Minibinder edits against a Flavobacterium DUF4265 domain-containing protein

Target sequence: MIATDDIFYAEYDETEERFMHRKTIQNSGNSIVQVAILEKGFDKEIIREKLKAINCLSEGLNETFFAVEIAKDVDYSLVRSLLNEYESQDIIEFAEPCLSEKHRADLLKN

Starting binder sequence: SREEMEEFARLRDRALNIMLATNNGDQDKFLEYARRLIRIIRLLNEHPERIKEIIQLAKELVELVSQ

Backbone model:
């Protein structure tokens, strides 16, 4: 039993419950984004605090990498705009491994 | 297909877990692998029809980070 897993937002038995939790996140309308810091010495907490200000919690995986959960009621266009601005400056790269249908629709509204 | 998407998700997560476990002290190498992973995820988002090729890229990344 791994109660100390820092990425365990919900504790699971073997592998099957781990999959069920990820499905639950997708069905809830939440999304997941992963961010890598490219610029040496850049403090990832600067970006994490801006995301927190728009209600997006994140989990640091190491000094240069963190994951963000985007709640369903957050307008994803705001998140994408923030991340795109940092990416355009070569400060970060980011991936969207789990983007809900609601958050995809947010991007179409412009 | 759904089965192929789930296979990719497992490979993606496996690569990240190995990277975190084995490159904790070498941030330049970790970042190199992270950029590869990010690019593969982006490729799937933009070209889901290439899923079979993308799965192969993910397998190669898992093998690379396992060395």
């Amino acid at each position: 039993m791994i109660a100390t897993d820092d990425i365990f937002y919900a504790e699971y038995d073997e592998t099957e419950e781990r999959f069920m939790h990820r499905k639950t996140i997708q069905n809830s309308g939440n999304s997941i984004v992963q961010v890598a810091i490219l610029e040496k010495g850049f403090d990832k907490e600067i970006i994490r605090e801006k995301l927190k200000a728009i209600n997006c919690l994140s989990e640091g995986l190491n000094e240069t990498f963190f994951a963000v959960e985007i709640a369903k009621d957050v307008d994803y266009s705001l998140v994408r705009s923030l991340l795109n601005e940092y990416e355009s400056q070569d400060i970060i790269e980011f991936a969207e491994p789990c983007l809900s249908e609601k958050h995809r629709a947010d991007l179409l509204k412009n | 297909s759904r089965e192929e998407m789930e296979e990719f998700a497992r490979l993606r997560d496996r690569a990240l877990n190995i990277m975190l476990a084995t490159n904790n002290g070498d941030q330049d190498k970790f970042l190199e692998y992270a950029r590869r992973l990010i690019r593969i995820i982006r490729l799937l988002n933009e070209h889901p029809e290439r899923i079979k090729e993308i799965i192969q890229l993910a397998k190669e990344l898992v093998e690379l980070v396992s060395q």

All structures here were computed, and every binding outcome is a prediction drawn from them, not a measurement.

The first mutant was L16A, in binder helix 1, where leucine packed against target Phe65. It was predicted to bind far worse than the start. Alanine kept no steady contact, probably being too short, and binder Arg42 lost its hydrogen bond to the target's Phe94 backbone.

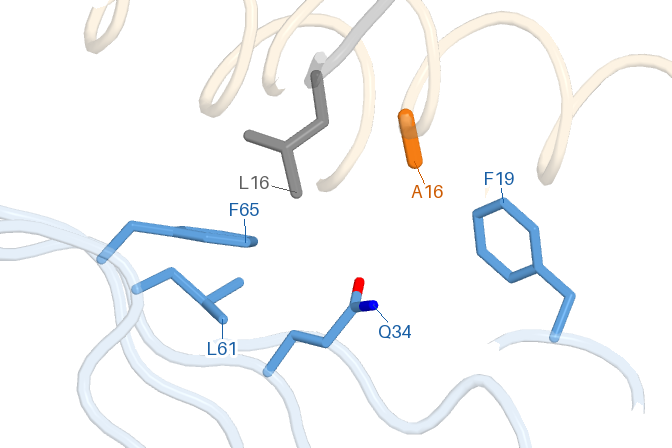
L16A near target Leu61 and Phe65, with the old side chain gray, the new one orange and target residues blue. Dashes in these pictures mark polar contacts in a single prediction; the text counts only contacts that most of the models share.

L16W replaced the same leucine with a large aromatic residue. Predicted affinity was much lower. Tryptophan still met target Phe65 and added Arg18, so the contacts did not explain the loss.

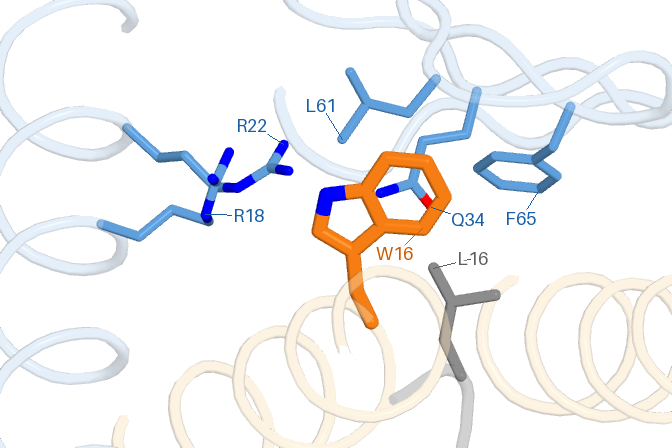
L16W with target Arg18, Arg22 and Phe65.

F30L/R42K changed binder helix 2, where Phe30 lay against target Asn62 and Phe65, and Arg42 formed a salt bridge with Glu87 alongside its Phe94 hydrogen bond. The calculation strongly disfavored the pair. No reliable binding arrangement emerged, and neither edit could be blamed alone.

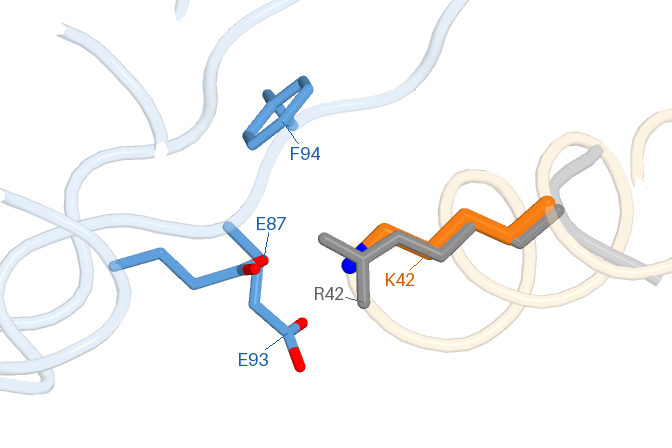
R42K laid onto the earlier pose, beside target Glu87, Glu93 and Phe94.

F30Y added a hydroxyl to the ring contacting target Asn62 and Phe65. This was expected to reduce affinity sharply. The binder could not be placed with confidence, perhaps because the site poorly accommodated a polar ring tip.

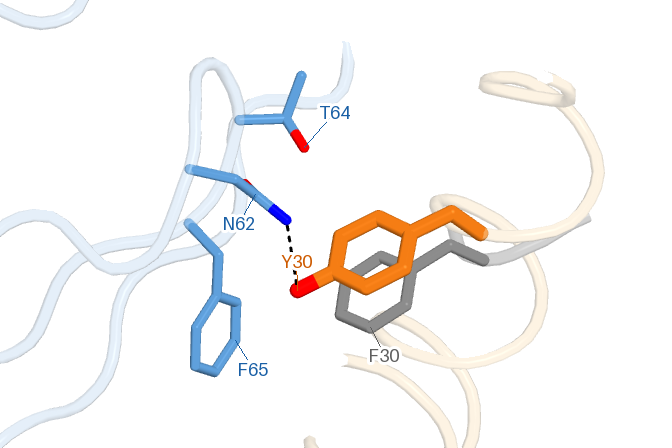
F30Y with target Asn62, Thr64 and Phe65.

R42Y/N45K replaced the arginine bridging to target Glu87 and the helix 2 asparagine hydrogen-bonded to the target's Glu96 backbone. The mutant was predicted to bind much worse. Its position was uncertain, possibly because both polar anchors were disturbed together.

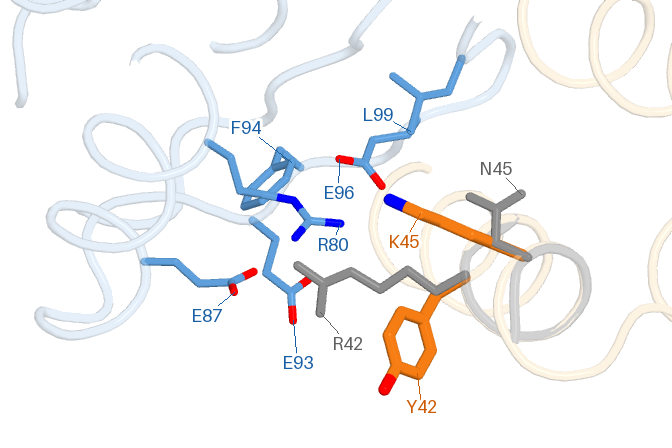
R42Y/N45K laid onto the earlier pose, near target Glu87, Phe94 and Glu96.

F30H put a smaller, polar ring in place of the phenyl against target Asn62 and Phe65. Predicted affinity fell steeply. Again no dependable pose appeared, suggesting that aromaticity alone was insufficient.

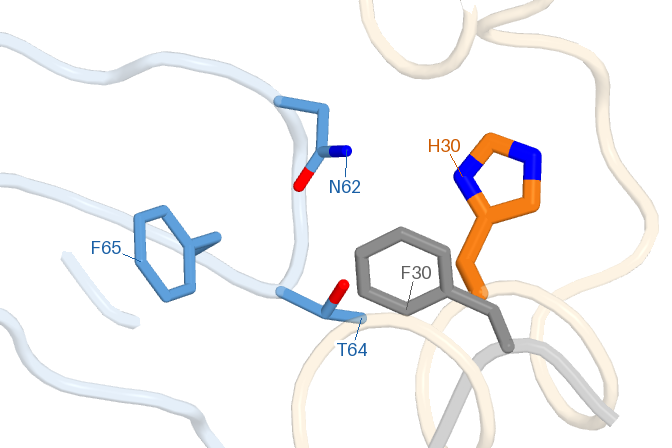
F30H beside target Asn62, Thr64 and Phe65.

R10V/F30L changed helix 1 Arg10, which rested on target Phe19, together with the Phe30 ring. The pair was disfavored by the calculation. The binder shifted, valine made no lasting contact, and Leu30 met target Asn62 and Thr64 but not Phe65. Binder Met19 took up Phe65, perhaps compensating in part.

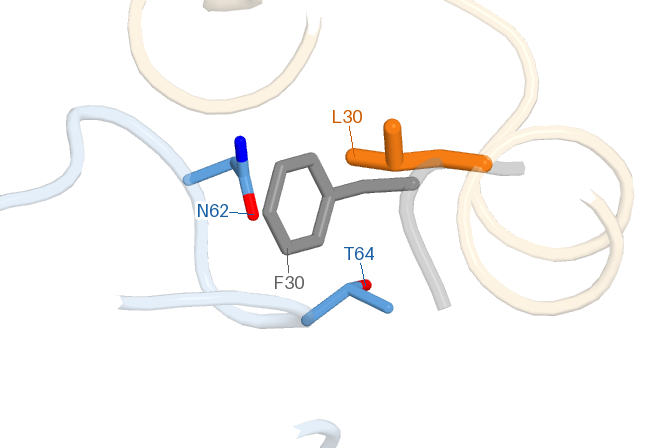
F30L with target Asn62 and Thr64, the old binder laid onto the new pose.

I41L altered the branching of a helix 2 side chain packed on target Ala95 and Pro97. It was predicted to bind far worse. In a shifted pose, leucine touched Gln34 and Ala95, Pro97 was lost, and binder Asp13 no longer paired with target Arg22. Isoleucine's shape probably helped seat the helix.

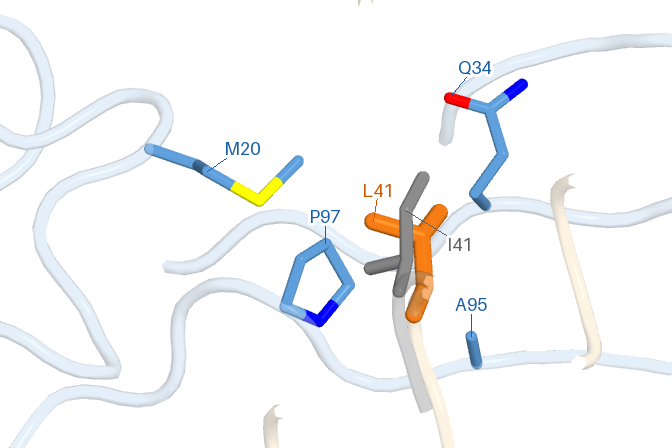
I41L with target Gln34, Ala95 and Pro97, the old binder laid onto the new pose.

F30T/R35I replaced the Phe30 ring and helix 2 Arg35, which lay along target Leu38 and formed a salt bridge with Glu93. A large reduction in affinity was expected. The model settled on no trustworthy pose, plausibly because ring packing and a charge pair were both removed.

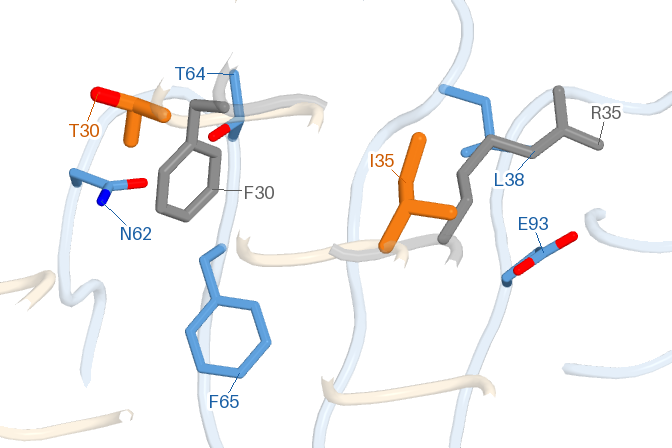
F30T/R35I with target Leu38, Asn62, Phe65 and Glu93.

R10A/N45L exchanged the binder residues contacting target Phe19 and the Glu96 backbone for nonpolar ones. The calculation heavily disfavored this mutant. Its placement was unresolved; leucine's side chain cannot hydrogen-bond, but the edits' effects could not be separated.

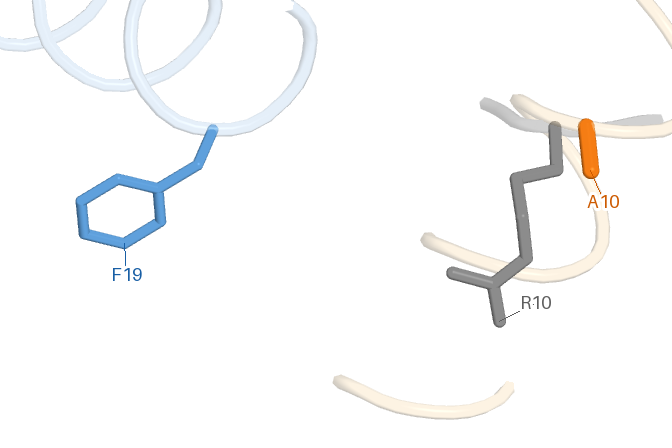
R10A beside target Phe19.

R42E reversed the charge of the binder residue holding target Glu87 and the Phe94 backbone. Predicted affinity was lower. Glutamate made neither interaction and sat near Glu87, where like charges probably repelled.

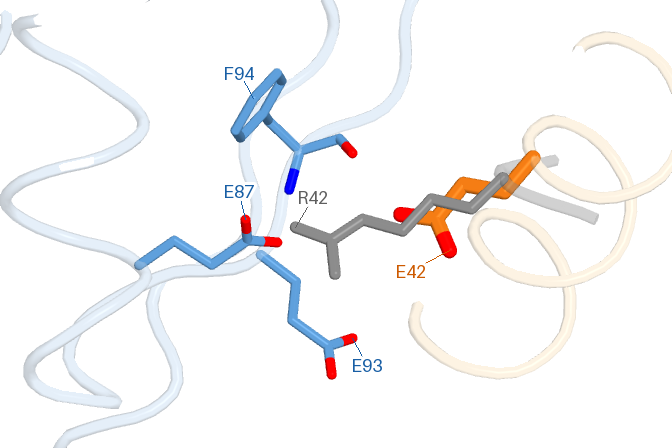
R42E with target Glu87, Glu93 and Phe94.

L31Y/R39Y put tyrosines into helix 2, where Leu31 touched target Leu38 and Arg39 paired with Glu93. It was predicted to bind considerably worse. No convincing complex formed in the model; added bulk, the lost salt bridge or both could have been responsible.

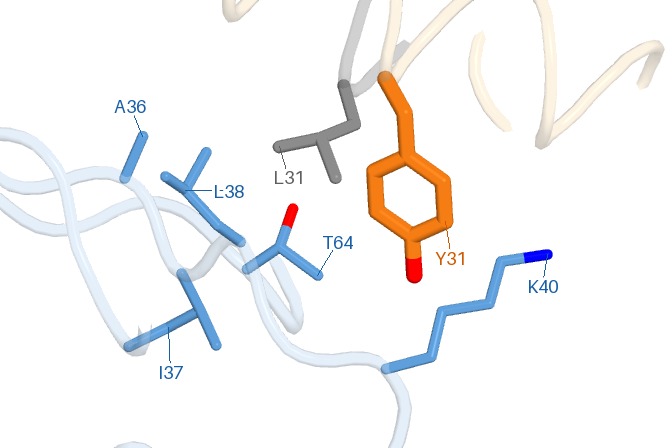
L31Y near target Leu38, Lys40 and Thr64.

N45A removed the binder amide that bonded to the target's Glu96 backbone. The edit was expected to reduce affinity. Alanine had no steady partner, and binder Arg42 also lost its Phe94 hydrogen bond, suggesting that these backbone contacts supported each other.

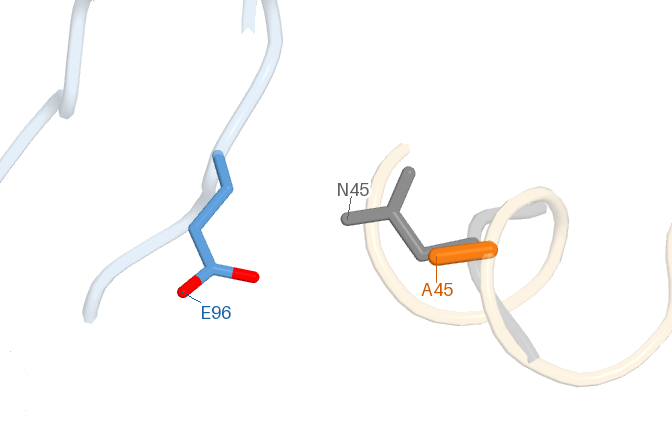
N45A beside target Glu96.

F30M offered a flexible hydrophobic chain in place of the ring on target Asn62 and Phe65. Predicted affinity was far lower. Methionine only grazed Thr64, and although binder Ile38 reached Phe65, that apparently did not replace the flat phenyl surface.

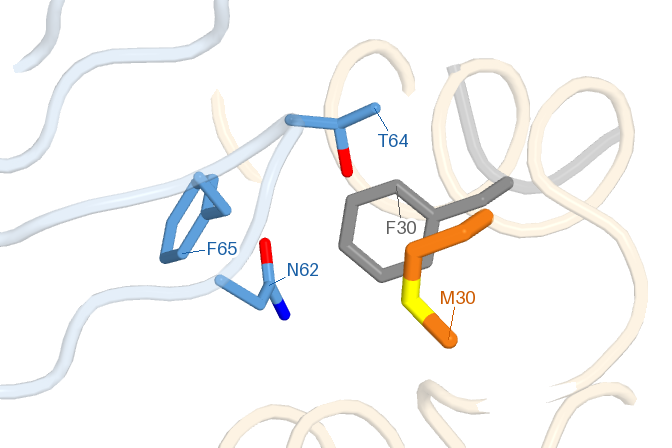
F30M with target Asn62, Thr64 and Phe65.

D13K reversed the charge of the helix 1 aspartate that paired with target Arg22. It was predicted to bind better and became the best design so far. Lysine had no steady contact, but the pose shifted and binder Arg12 no longer sat near target Arg22. Relief of that repulsion may have helped.

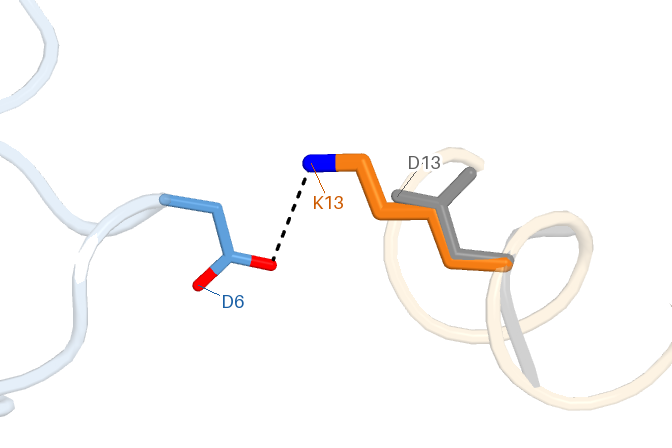
D13K with target Asp6, the old binder laid onto the new pose.

N23H/Q27M was added to the D13K design, in which loop residue Asn23 had no regular target contact and helix 2 Gln27 only brushed target Glu63 and Thr64. The calculation favored the pair, making this the best design so far. His23 found no steady partner, while Met27 packed against target Asn62 and Thr64. That nonpolar packing was a plausible cause, though neither edit was tested alone.

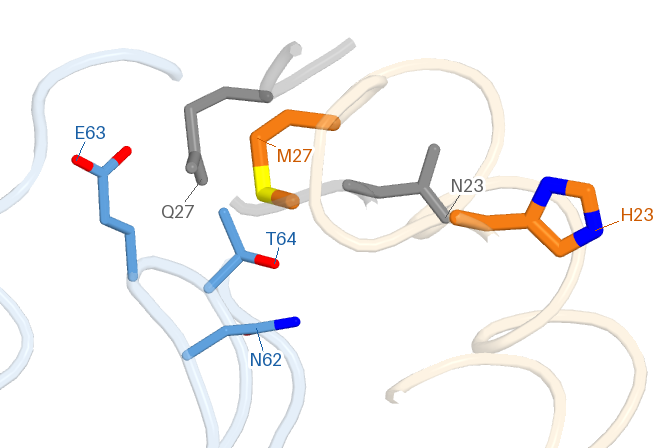
N23H/Q27M near target Asn62, Glu63 and Thr64.

K13D/T22R was then made in helix 1 of that design, where Lys13 now lay against target Tyr12, Asp13 and Glu16, and Thr22 had no stable contact. It was predicted to bind much worse. Binder Asp13 regained target Arg22 and touched Arg18, while the binder's new Arg22 found no partner. Binder Arg12 lost its salt bridge to target Glu16, and Leu16 lost target Tyr12. Aspartate probably suited this acidic stretch less than lysine, although T22R may have contributed.

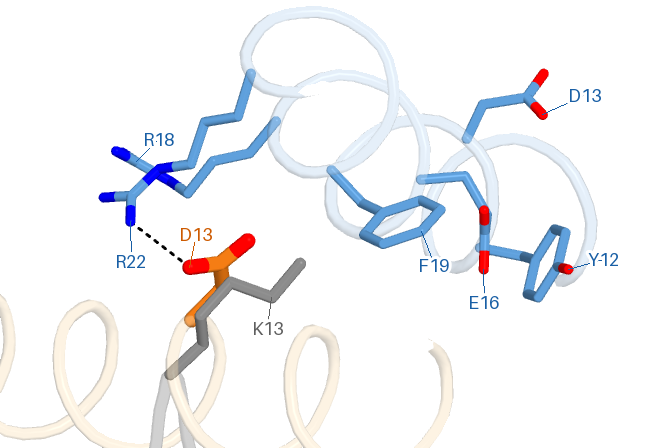
K13D with target Tyr12, Asp13, Glu16, Arg18 and Arg22.

The best design overall carried D13K/N23H/Q27M. It had a confidently modelled interface and was predicted to bind far better than the start.

Final binder sequence: SREEMEEFARLRKRALNIMLATHNGDMDKFLEYARRLIRIIRLLNEHPERIKEIIQLAKELVELVSQ

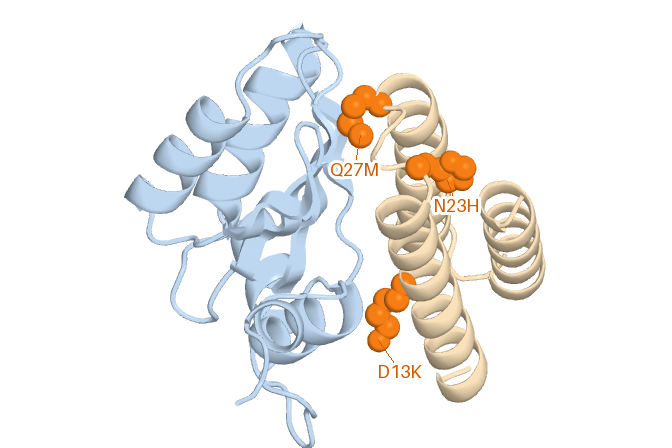
The final complex, with the target pale blue, the binder pale orange and side chains that differ from the start as orange spheres.

Against this target, the predictions favor a closely fitted hydrophobic center: binder Phe30 on target Asn62 and Phe65, Leu16 on Tyr12 and Phe65, and Ile41 on Ala95 and Pro97. Every replacement tried at these positions was disfavored, even conservative ones. Methionine at binder position 27, favored together with His23, extends the packing to target Thr64.

Around that center, the predictions favor positive side chains facing the target's acids: binder Arg42 at Glu87, Arg35 and Arg39 at Glu93, and Arg12 and Lys13 near Glu16. Arg35 and Arg39 were changed only in pairs with other edits, and Arg12 never, so their individual importance is less certain. The calculations also favor keeping the hydrogen bonds from binder Arg42 and Asn45 to the target backbone at Phe94 and Glu96. They argue against acidic residues at binder positions 13 and 42, nonpolar ones at 45, and reshaping the side chains at 16, 30 and 41.